Q: The target is a bacterial hypoxanthine phosphoribosyltransferase, with this sequence: MRVLFTEEQIKERVNCLAEQINADYAGLTLDVICLVNSASMFCADLVRQFTVPSRLHFLSFNSYANGNASGEVRIIQDINEPLYARNVLVVEGIVVSGRTPRYILDMLRLRQPQSLAMCALGVKPAQLSVDLPLKYVAFELGSEIATGYGIGSGIEKVHPHLVSVQ

The starting minibinder is: GEESEEEIEELEERAVRYLRSMSEQLGESIEEDKDDPTIIIIKYFRKQIERYLKNIIRDYNEGRLTDEQYIEDLKSIINLIKLFIEMARN

Backbone model:
Amino acid sequence: MRVLFTEEQIKERVNCLAEQINADYAGLTLDVICLVNSASMFCADLVRQFTVPSRLHFLSFNSYANGNASGEVRIIQDINEPLYARNVLVVEGIVVSGRTPRYILDMLRLRQPQSLAMCALGVKPAQLSVDLPLKYVAFELGSEIATGYGIGSGIEKVHPHLVSVQ
Amino acid sequence: GEESEEEIEELEERAVRYLRSMSEQLGESIEEDKDDPTIIIIKYFRKQIERYLKNIIRDYNEGRLTDEQYIEDLKSIINLIKLFIEMARN
């Protein structure tokens, strides 16, 4: 395995993104939506750096539909508050095709938030096939399959760094 | 099948044990460190994980999840609890 990003690099990027978010949302309240599981570590580290008043929500889902229709998303745990007129930031782990977060953003937009933006630990630009409001991105990745920092599976998932398994 | 039922029981018991362990490890010492931002965030995630677990149990019992889907979700919850246990140690 090869180290992609060290704990120190992740901490630096988290601090940098938190500063940008604090400046962009100064004077507002922020509703942060954590897309569990993969975004959990990143989201927890980010929100600890926020100086803006914020509410933290979990949203969990699965892409296996009851009718075996591919591409459908089933919500396992939804947000239990209205989002009307709220400033919403969706936090994701690694964005690859972007289809799943696109689906979720479309659902959230129906709840008529004041604003809707996305923050990702990583994006694979060459594999991204949809438009996303990716305003805050910690890392751009190539074709690597990353694990660690809540990403992937196995023992490395709980480590504070990102490694390549290829 | 009978093998799936045994695996499900084991995973359910493990999820409950991990969640209880997280609560005991953090709850007792957390009472003295209530102002620590890390402890506040971890207590919040613990509460949300409990809701997540209840939701998948309900969905499975009501026939909305296959055995394989439920096993995958239980494993996912267990891994999430492990992440927050490790975060509490740092």

A: Every structure and binding outcome here is a computational prediction, and none comes from an assay.

Q: The first round makes the binder edit Ile41Phe. Should I expect it to boost binding?

A: No, expect no change. In the binder's second helix, Ile41 rests against the target's Ala44, Val47 and Arg48. Phenylalanine gives up Arg48 and reaches Leu56 and Phe58, while the binder's Phe45 loses the target's Ala44 and Leu56. The larger ring seems to redistribute nonpolar contact without improving it. The starting design remains the parent, the best design so far and the base for the next edit.

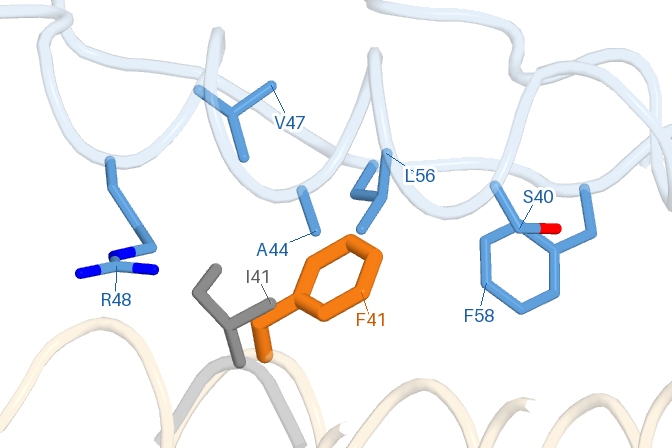
Ile41Phe near the target's Ala44, Val47, Arg48, Leu56 and Phe58, with the old side chain gray, the new one orange and target residues blue. In every panel, a dashed line is a polar contact in that particular model; the description keeps to bonds found in a majority of the models.

Q: Is the Arg51Asn variant a weaker or stronger partner for the target?

A: Apparently neither, by prediction. Arg51, also in the second helix, lies against the target's Gln77, which the shorter asparagine only grazes. The binder's Phe45 also loses the target's Ala44. Neither contact seems essential, and the parent stays.

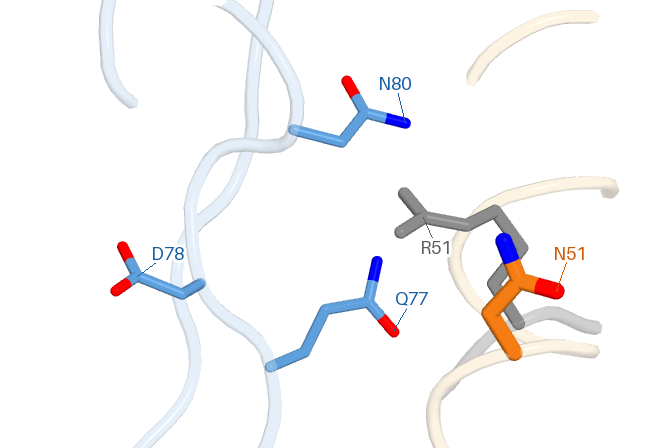
Arg51Asn with the target's Gln77, Asp78 and Asn80.

Q: What is the net effect on binding when the parent takes Asp73Glu?

A: A predicted net loss. From the third helix, Asp73 hydrogen-bonds to the target's Asn62 and Tyr64 and forms a salt bridge with its Arg74. Glutamate keeps the charge but is one carbon longer, which may misplace the carboxylate. The variant cannot be placed reliably on the target, so its contacts are unknown. The edit is dropped.

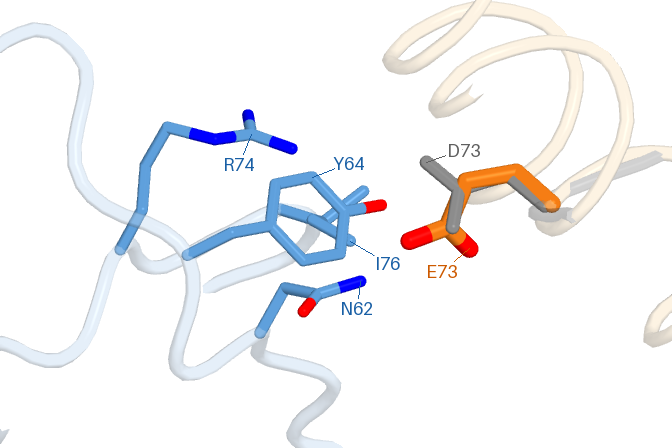
Asp73Glu laid onto the parent's pose, with the target's Asn62, Tyr64, Arg74 and Ile76.

Q: Is the Ile41Val variant a stronger binder?

A: No, it is predicted to bind about as well. The smaller valine keeps the target's Ala44 but falls short of Val47 and Arg48, and the binder's Phe45 loses Ala44. This parent apparently tolerates both smaller and larger nonpolar residues here. Ile41 stays.

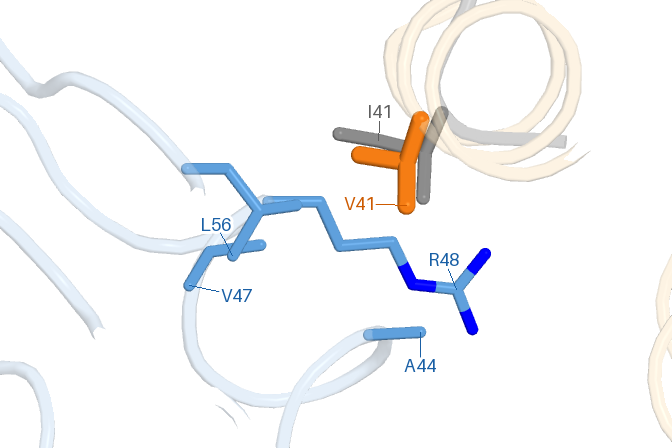
Ile41Val with the target's Ala44, Val47, Arg48 and Leu56.

Q: True or false: compared with the parent, Arg58Val changes binding very little.

A: True, as modelled. Arg58, in the second helix, only brushes the target's Ile76, and valine makes no lasting contact. There is probably little to lose at this edge of the interface. The parent is unchanged.

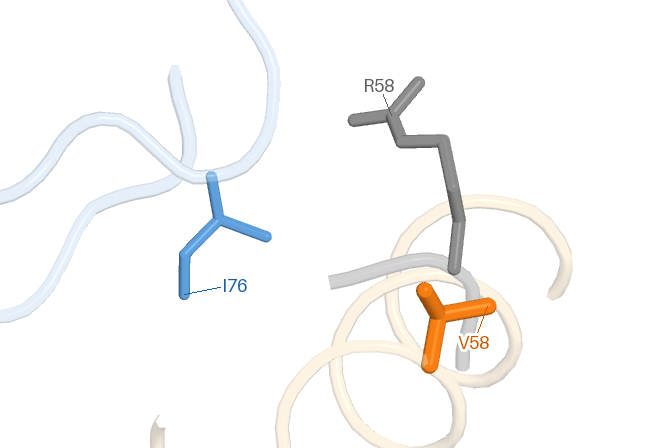
Arg58Val with the target's Ile76.

Q: Should I expect Asp73Asn to boost binding?

A: No, expect a decline. Asparagine is about the size of aspartate and can hydrogen-bond, but it lacks the charge for a salt bridge to the target's Arg74. Its binding arrangement is uncertain. Taken with glutamate, this suggests that both charge and reach matter, and Asp73 stays.

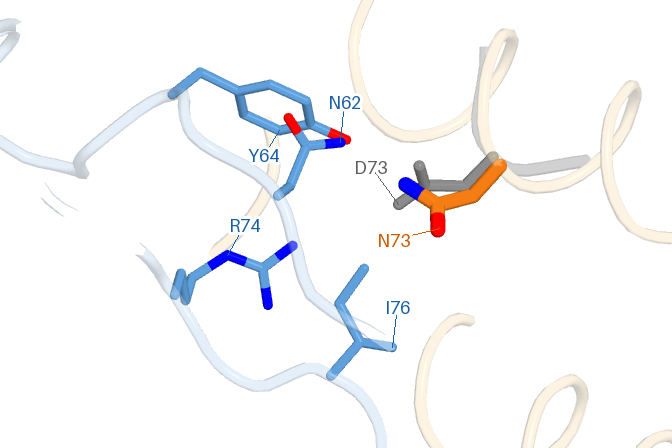
Asp73Asn laid onto the parent's pose, with the target's Asn62, Tyr64, Arg74 and Ile76.

Q: Is the Leu80Met variant a weaker or stronger partner?

A: Weaker, the prediction suggests. Leu80, in the third helix, sits against the target's Asn37. The longer, more flexible methionine may fill that space less neatly than branched leucine, but there is no dependable model of the complex to show a cause. The edit is dropped.

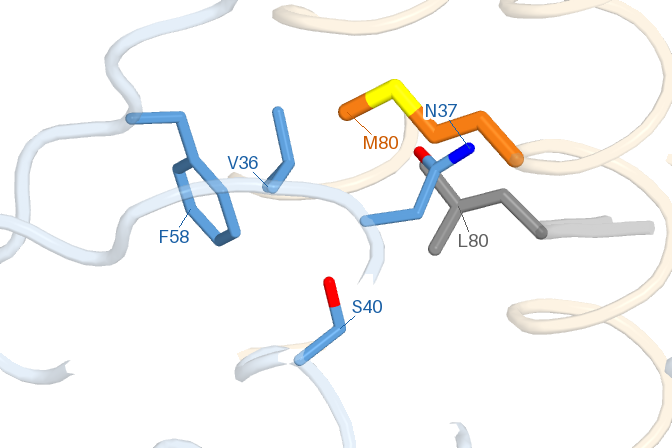
Leu80Met with the target's Val36, Asn37, Ser40 and Phe58.

Q: What is the net effect of Asp73Trp?

A: A net loss in computed binding. Tryptophan puts a bulky, uncharged ring where the carboxylate meets the target's Asn62, Tyr64 and Arg74, and again the binder's placement is unresolved. All three replacements fit the idea that this parent needs a short acidic side chain here, and it keeps Asp73.

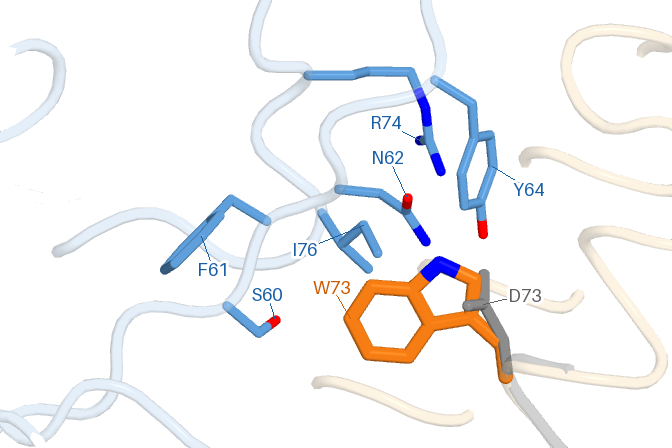
Asp73Trp laid onto the parent's pose, with the target's Ser60, Asn62, Tyr64, Arg74 and Ile76.

Q: Is the Pro37Lys variant a stronger binder?

A: Yes, it is predicted to be much stronger. Pro37, at the start of the second helix, hardly reaches the target's Arg48. Lysine lies along that residue and hydrogen-bonds to the backbone of the target's Arg48 and Phe50. The binder's Tyr44 also gains a hydrogen bond to the backbone of the target's Phe58, although the binder's Phe45 loses the target's Ala44. Lysine probably suits the spot because its long chain can deliver an amino group to backbone carbonyls, which proline cannot do. This variant becomes the parent.

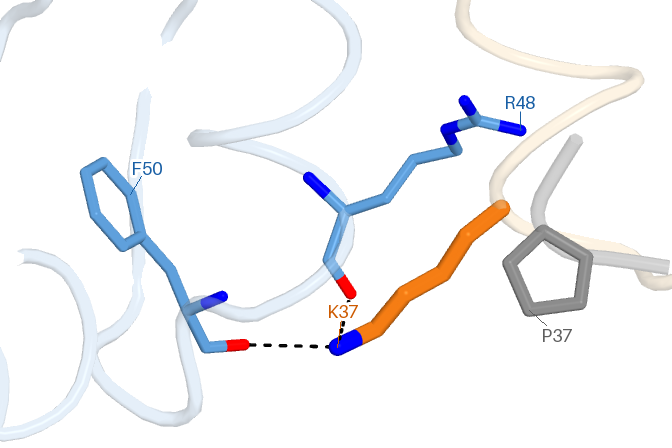
Pro37Lys with the target's Arg48 and Phe50.

Q: True or false: Leu83Val changes binding very little.

A: False; predicted binding deteriorates. Leu83, in the third helix, nestles against the target's Met41, Gly150 and Val158. Valine keeps Met41 and Val158 but loses Gly150, so it probably underfills this largely nonpolar patch. Leu83 stays.

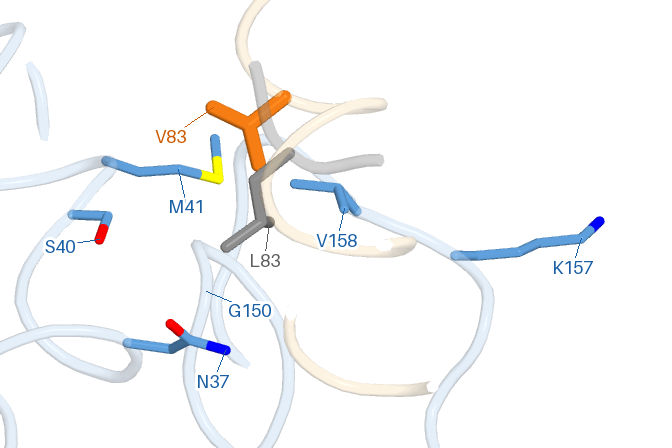
Leu83Val with the target's Asn37, Ser40, Met41, Gly150 and Val158.

Q: Should I expect Ile49Phe to boost binding?

A: Yes, a large boost is predicted. Ile49, in the second helix, only skims the target's Phe58, and phenylalanine is similarly slight in its contact with the target's Asn37 and Ser40. However, the whole binder shifts. Its Phe45 gains the target's Ser40 and Cys43, and its Thr38 settles against the target's Arg48. Its Tyr44 gives up hydrogen bonds to the backbone of the target's Leu56 and Phe58, and its Tyr52 leaves Phe58.

The new ring's own contacts do not explain the gain, so its bulk may act indirectly by reseating the helix. This variant, carrying Lys37 and Phe49, becomes the parent.

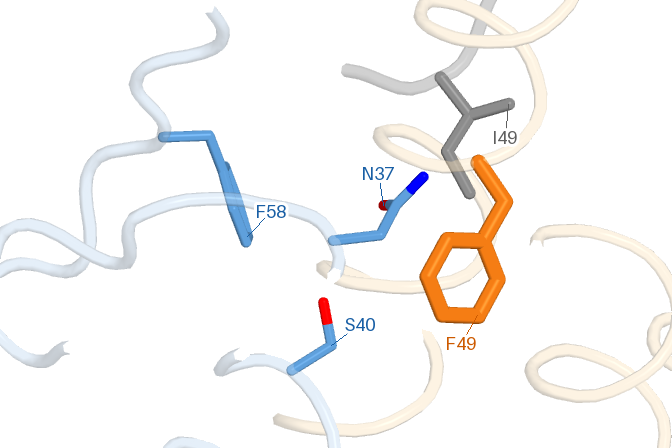
Ile49Phe with the target's Asn37, Ser40 and Phe58.

Q: On this parent, is the Ile41Phe variant a weaker or stronger partner?

A: Much weaker, it appears from the prediction. Isoleucine meets the target's Ala44, Val47 and Arg48, but phenylalanine keeps only Ala44. The binder's Lys37 loses its contact with the target's Arg48 and its bond to the Phe50 backbone, and the binder's Thr38 loses its hydrogen bond to Arg48. New hydrogen bonds from the binder's Asn55 and Gln69 to the target's Ile76 and Tyr64, respectively, do not compensate.

The same edit is neutral in the first round, where the ring reaches the target's Leu56 and Phe58. In the shifted arrangement it may lack that room and disturb its neighbors instead. Ile41 stays.

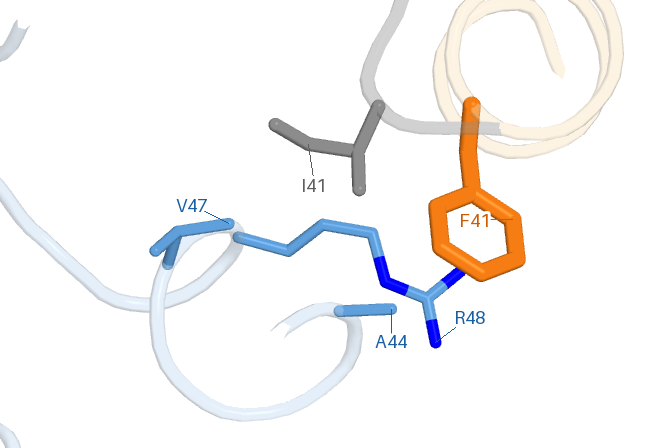
Ile41Phe with the target's Ala44, Val47 and Arg48.

Q: What is the net effect of Phe84His?

A: A large net loss in predicted binding. Phe84, in the third helix, covers the target's Ser40, Met41 and Ala44. Histidine is smaller and more polar, so it probably suits this mostly nonpolar helix face poorly. That is an inference, since the variant has no trustworthy bound structure. The edit is dropped.

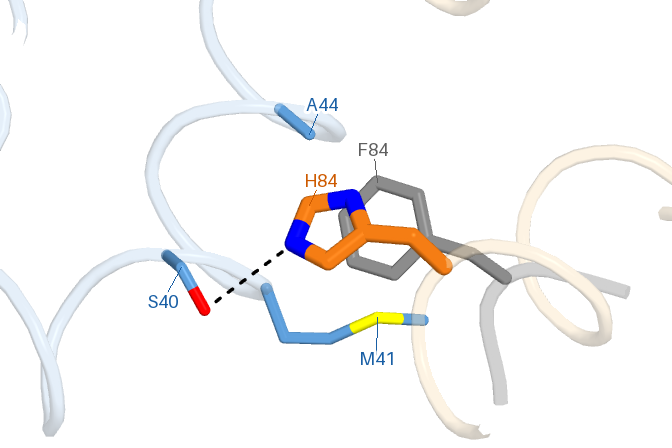
Phe84His with the target's Ser40, Met41 and Ala44.

Q: Is the Leu83Lys variant a stronger binder?

A: No, it is predicted to be far weaker. In this parent, Leu83 touches the target's Met41, Tyr149 and Val158, and lysine loses Tyr149. The binder's Met87 also comes away from the target's Met41 and Ala44, and its Thr38 no longer rests against the target's Arg48. A charge is probably costly in these nonpolar surroundings. Together with valine, this points to a need for both size and hydrophobicity, and Leu83 stays.

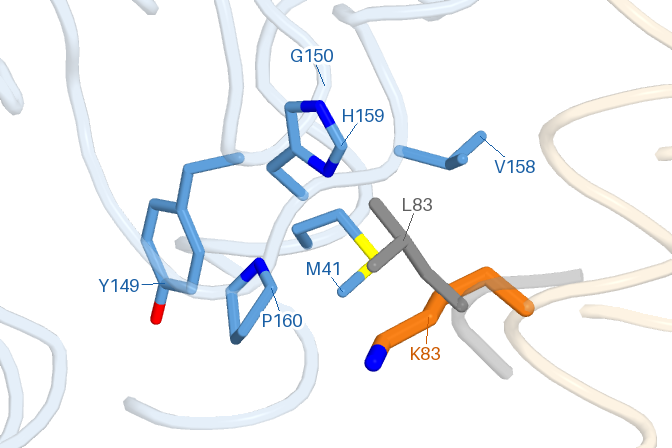
Leu83Lys with the target's Met41, Tyr149, Gly150 and Val158.

Q: True or false: Leu65Ile changes binding very little.

A: True, according to the prediction. This residue lies in the loop between the second and third helices, and either side chain only brushes the target's Asn62. The binder's Phe49 gains contact with the target's Ser40, with no evident benefit. The parent is unchanged.

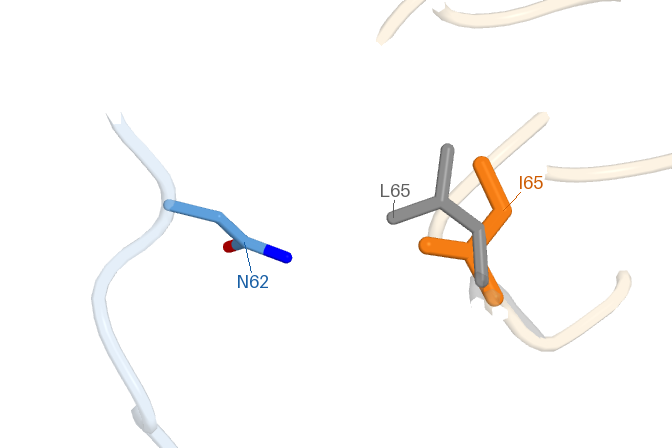
Leu65Ile with the target's Asn62.

Q: Should I expect Asn79Trp to boost binding?

A: No, expect a steep decline. Asn79, in the third helix, sits lightly beside the target's loop residues Gly154, Ile155 and Val158. Tryptophan presses against Gly150 through Ser153 and Ile155, and the binder's Asn55 and Asp73 gain hydrogen bonds to the target's Ile76 and Asn62, respectively. But the binder's Thr38, Phe45 and Tyr52 lose close contact with the target's Arg48, Cys43 and Asn37, in that order. The ring may wedge against the loop and unseat the second helix. The edit is dropped.

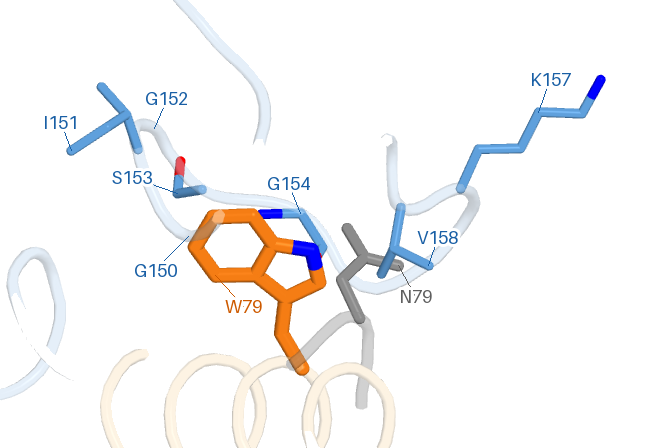
Asn79Trp with the target's Gly150, Ile151, Gly152, Ser153, Gly154 and Val158.

Q: Is the Glu72Asp variant a weaker or stronger partner?

A: Apparently neither, as modelled. Glu72, in the third helix, touches and hydrogen-bonds to the target's Ser153. The shorter aspartate only grazes Ser153 and Tyr64, while the binder's Phe49 gains the target's Ser40. The lost bond seems dispensable or offset, and the parent stays.

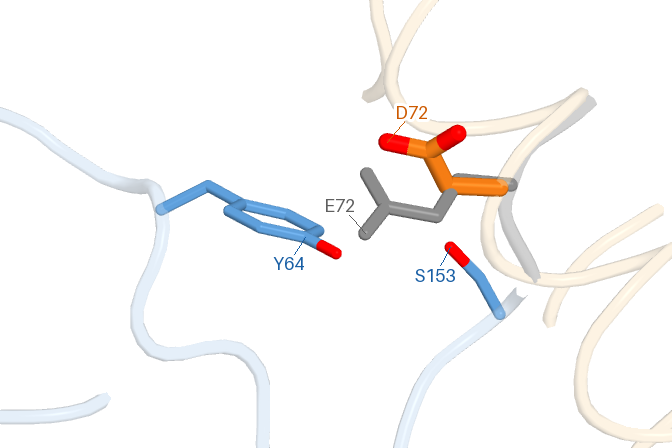
Glu72Asp with the target's Tyr64 and Ser153.

Q: Which design is best overall?

A: The one carrying Pro37Lys and Ile49Phe, which has a confidently modelled interface and is predicted to bind far better than the starting design. Its sequence is: GEESEEEIEELEERAVRYLRSMSEQLGESIEEDKDDKTIIIIKYFRKQFERYLKNIIRDYNEGRLTDEQYIEDLKSIINLIKLFIEMARN

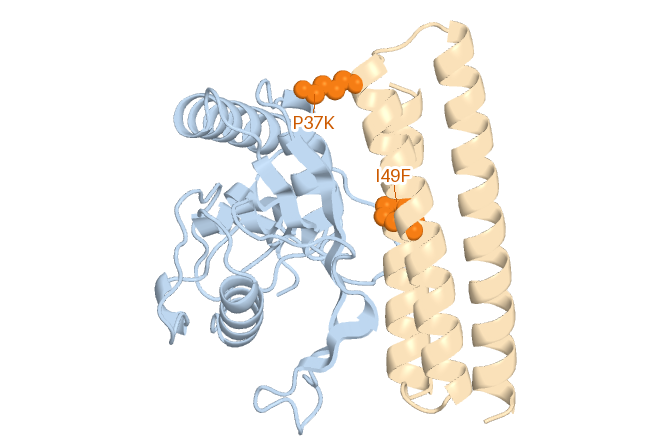
The whole final complex, with the target pale blue, the binder pale orange and the side chains that differ from the start as orange spheres.

Q: What does this target want from a binder?

A: The predictions favor nonpolar cover for the target's helix from Ser40 to Arg48 and the surfaces beside it. The binder supplies this with Ile41, Phe45, Leu80, Leu83, Phe84 and Met87, while its Tyr44 and Phe45 reach the target's strand residues Leu56 and Phe58. They also favor a long hydrogen-bond donor at binder position 37 for the target's backbone near Phe50, with Thr38 beside it holding the target's Arg48. Phenylalanine is preferred at position 49, apparently for how it seats the binder.

A short acidic residue is favored at binder position 73, though that evidence comes from the starting design. In the final one, it is the binder's Asp59 that pairs with the target's Arg74. Binder positions 51, 58, 65 and 72 tolerate the edits tried.

The predictions argue against a smaller or charged residue at binder position 83, a polar ring at 84, methionine at 80, a bulky ring at 79, and phenylalanine at 41 once Lys37 and Phe49 are in place.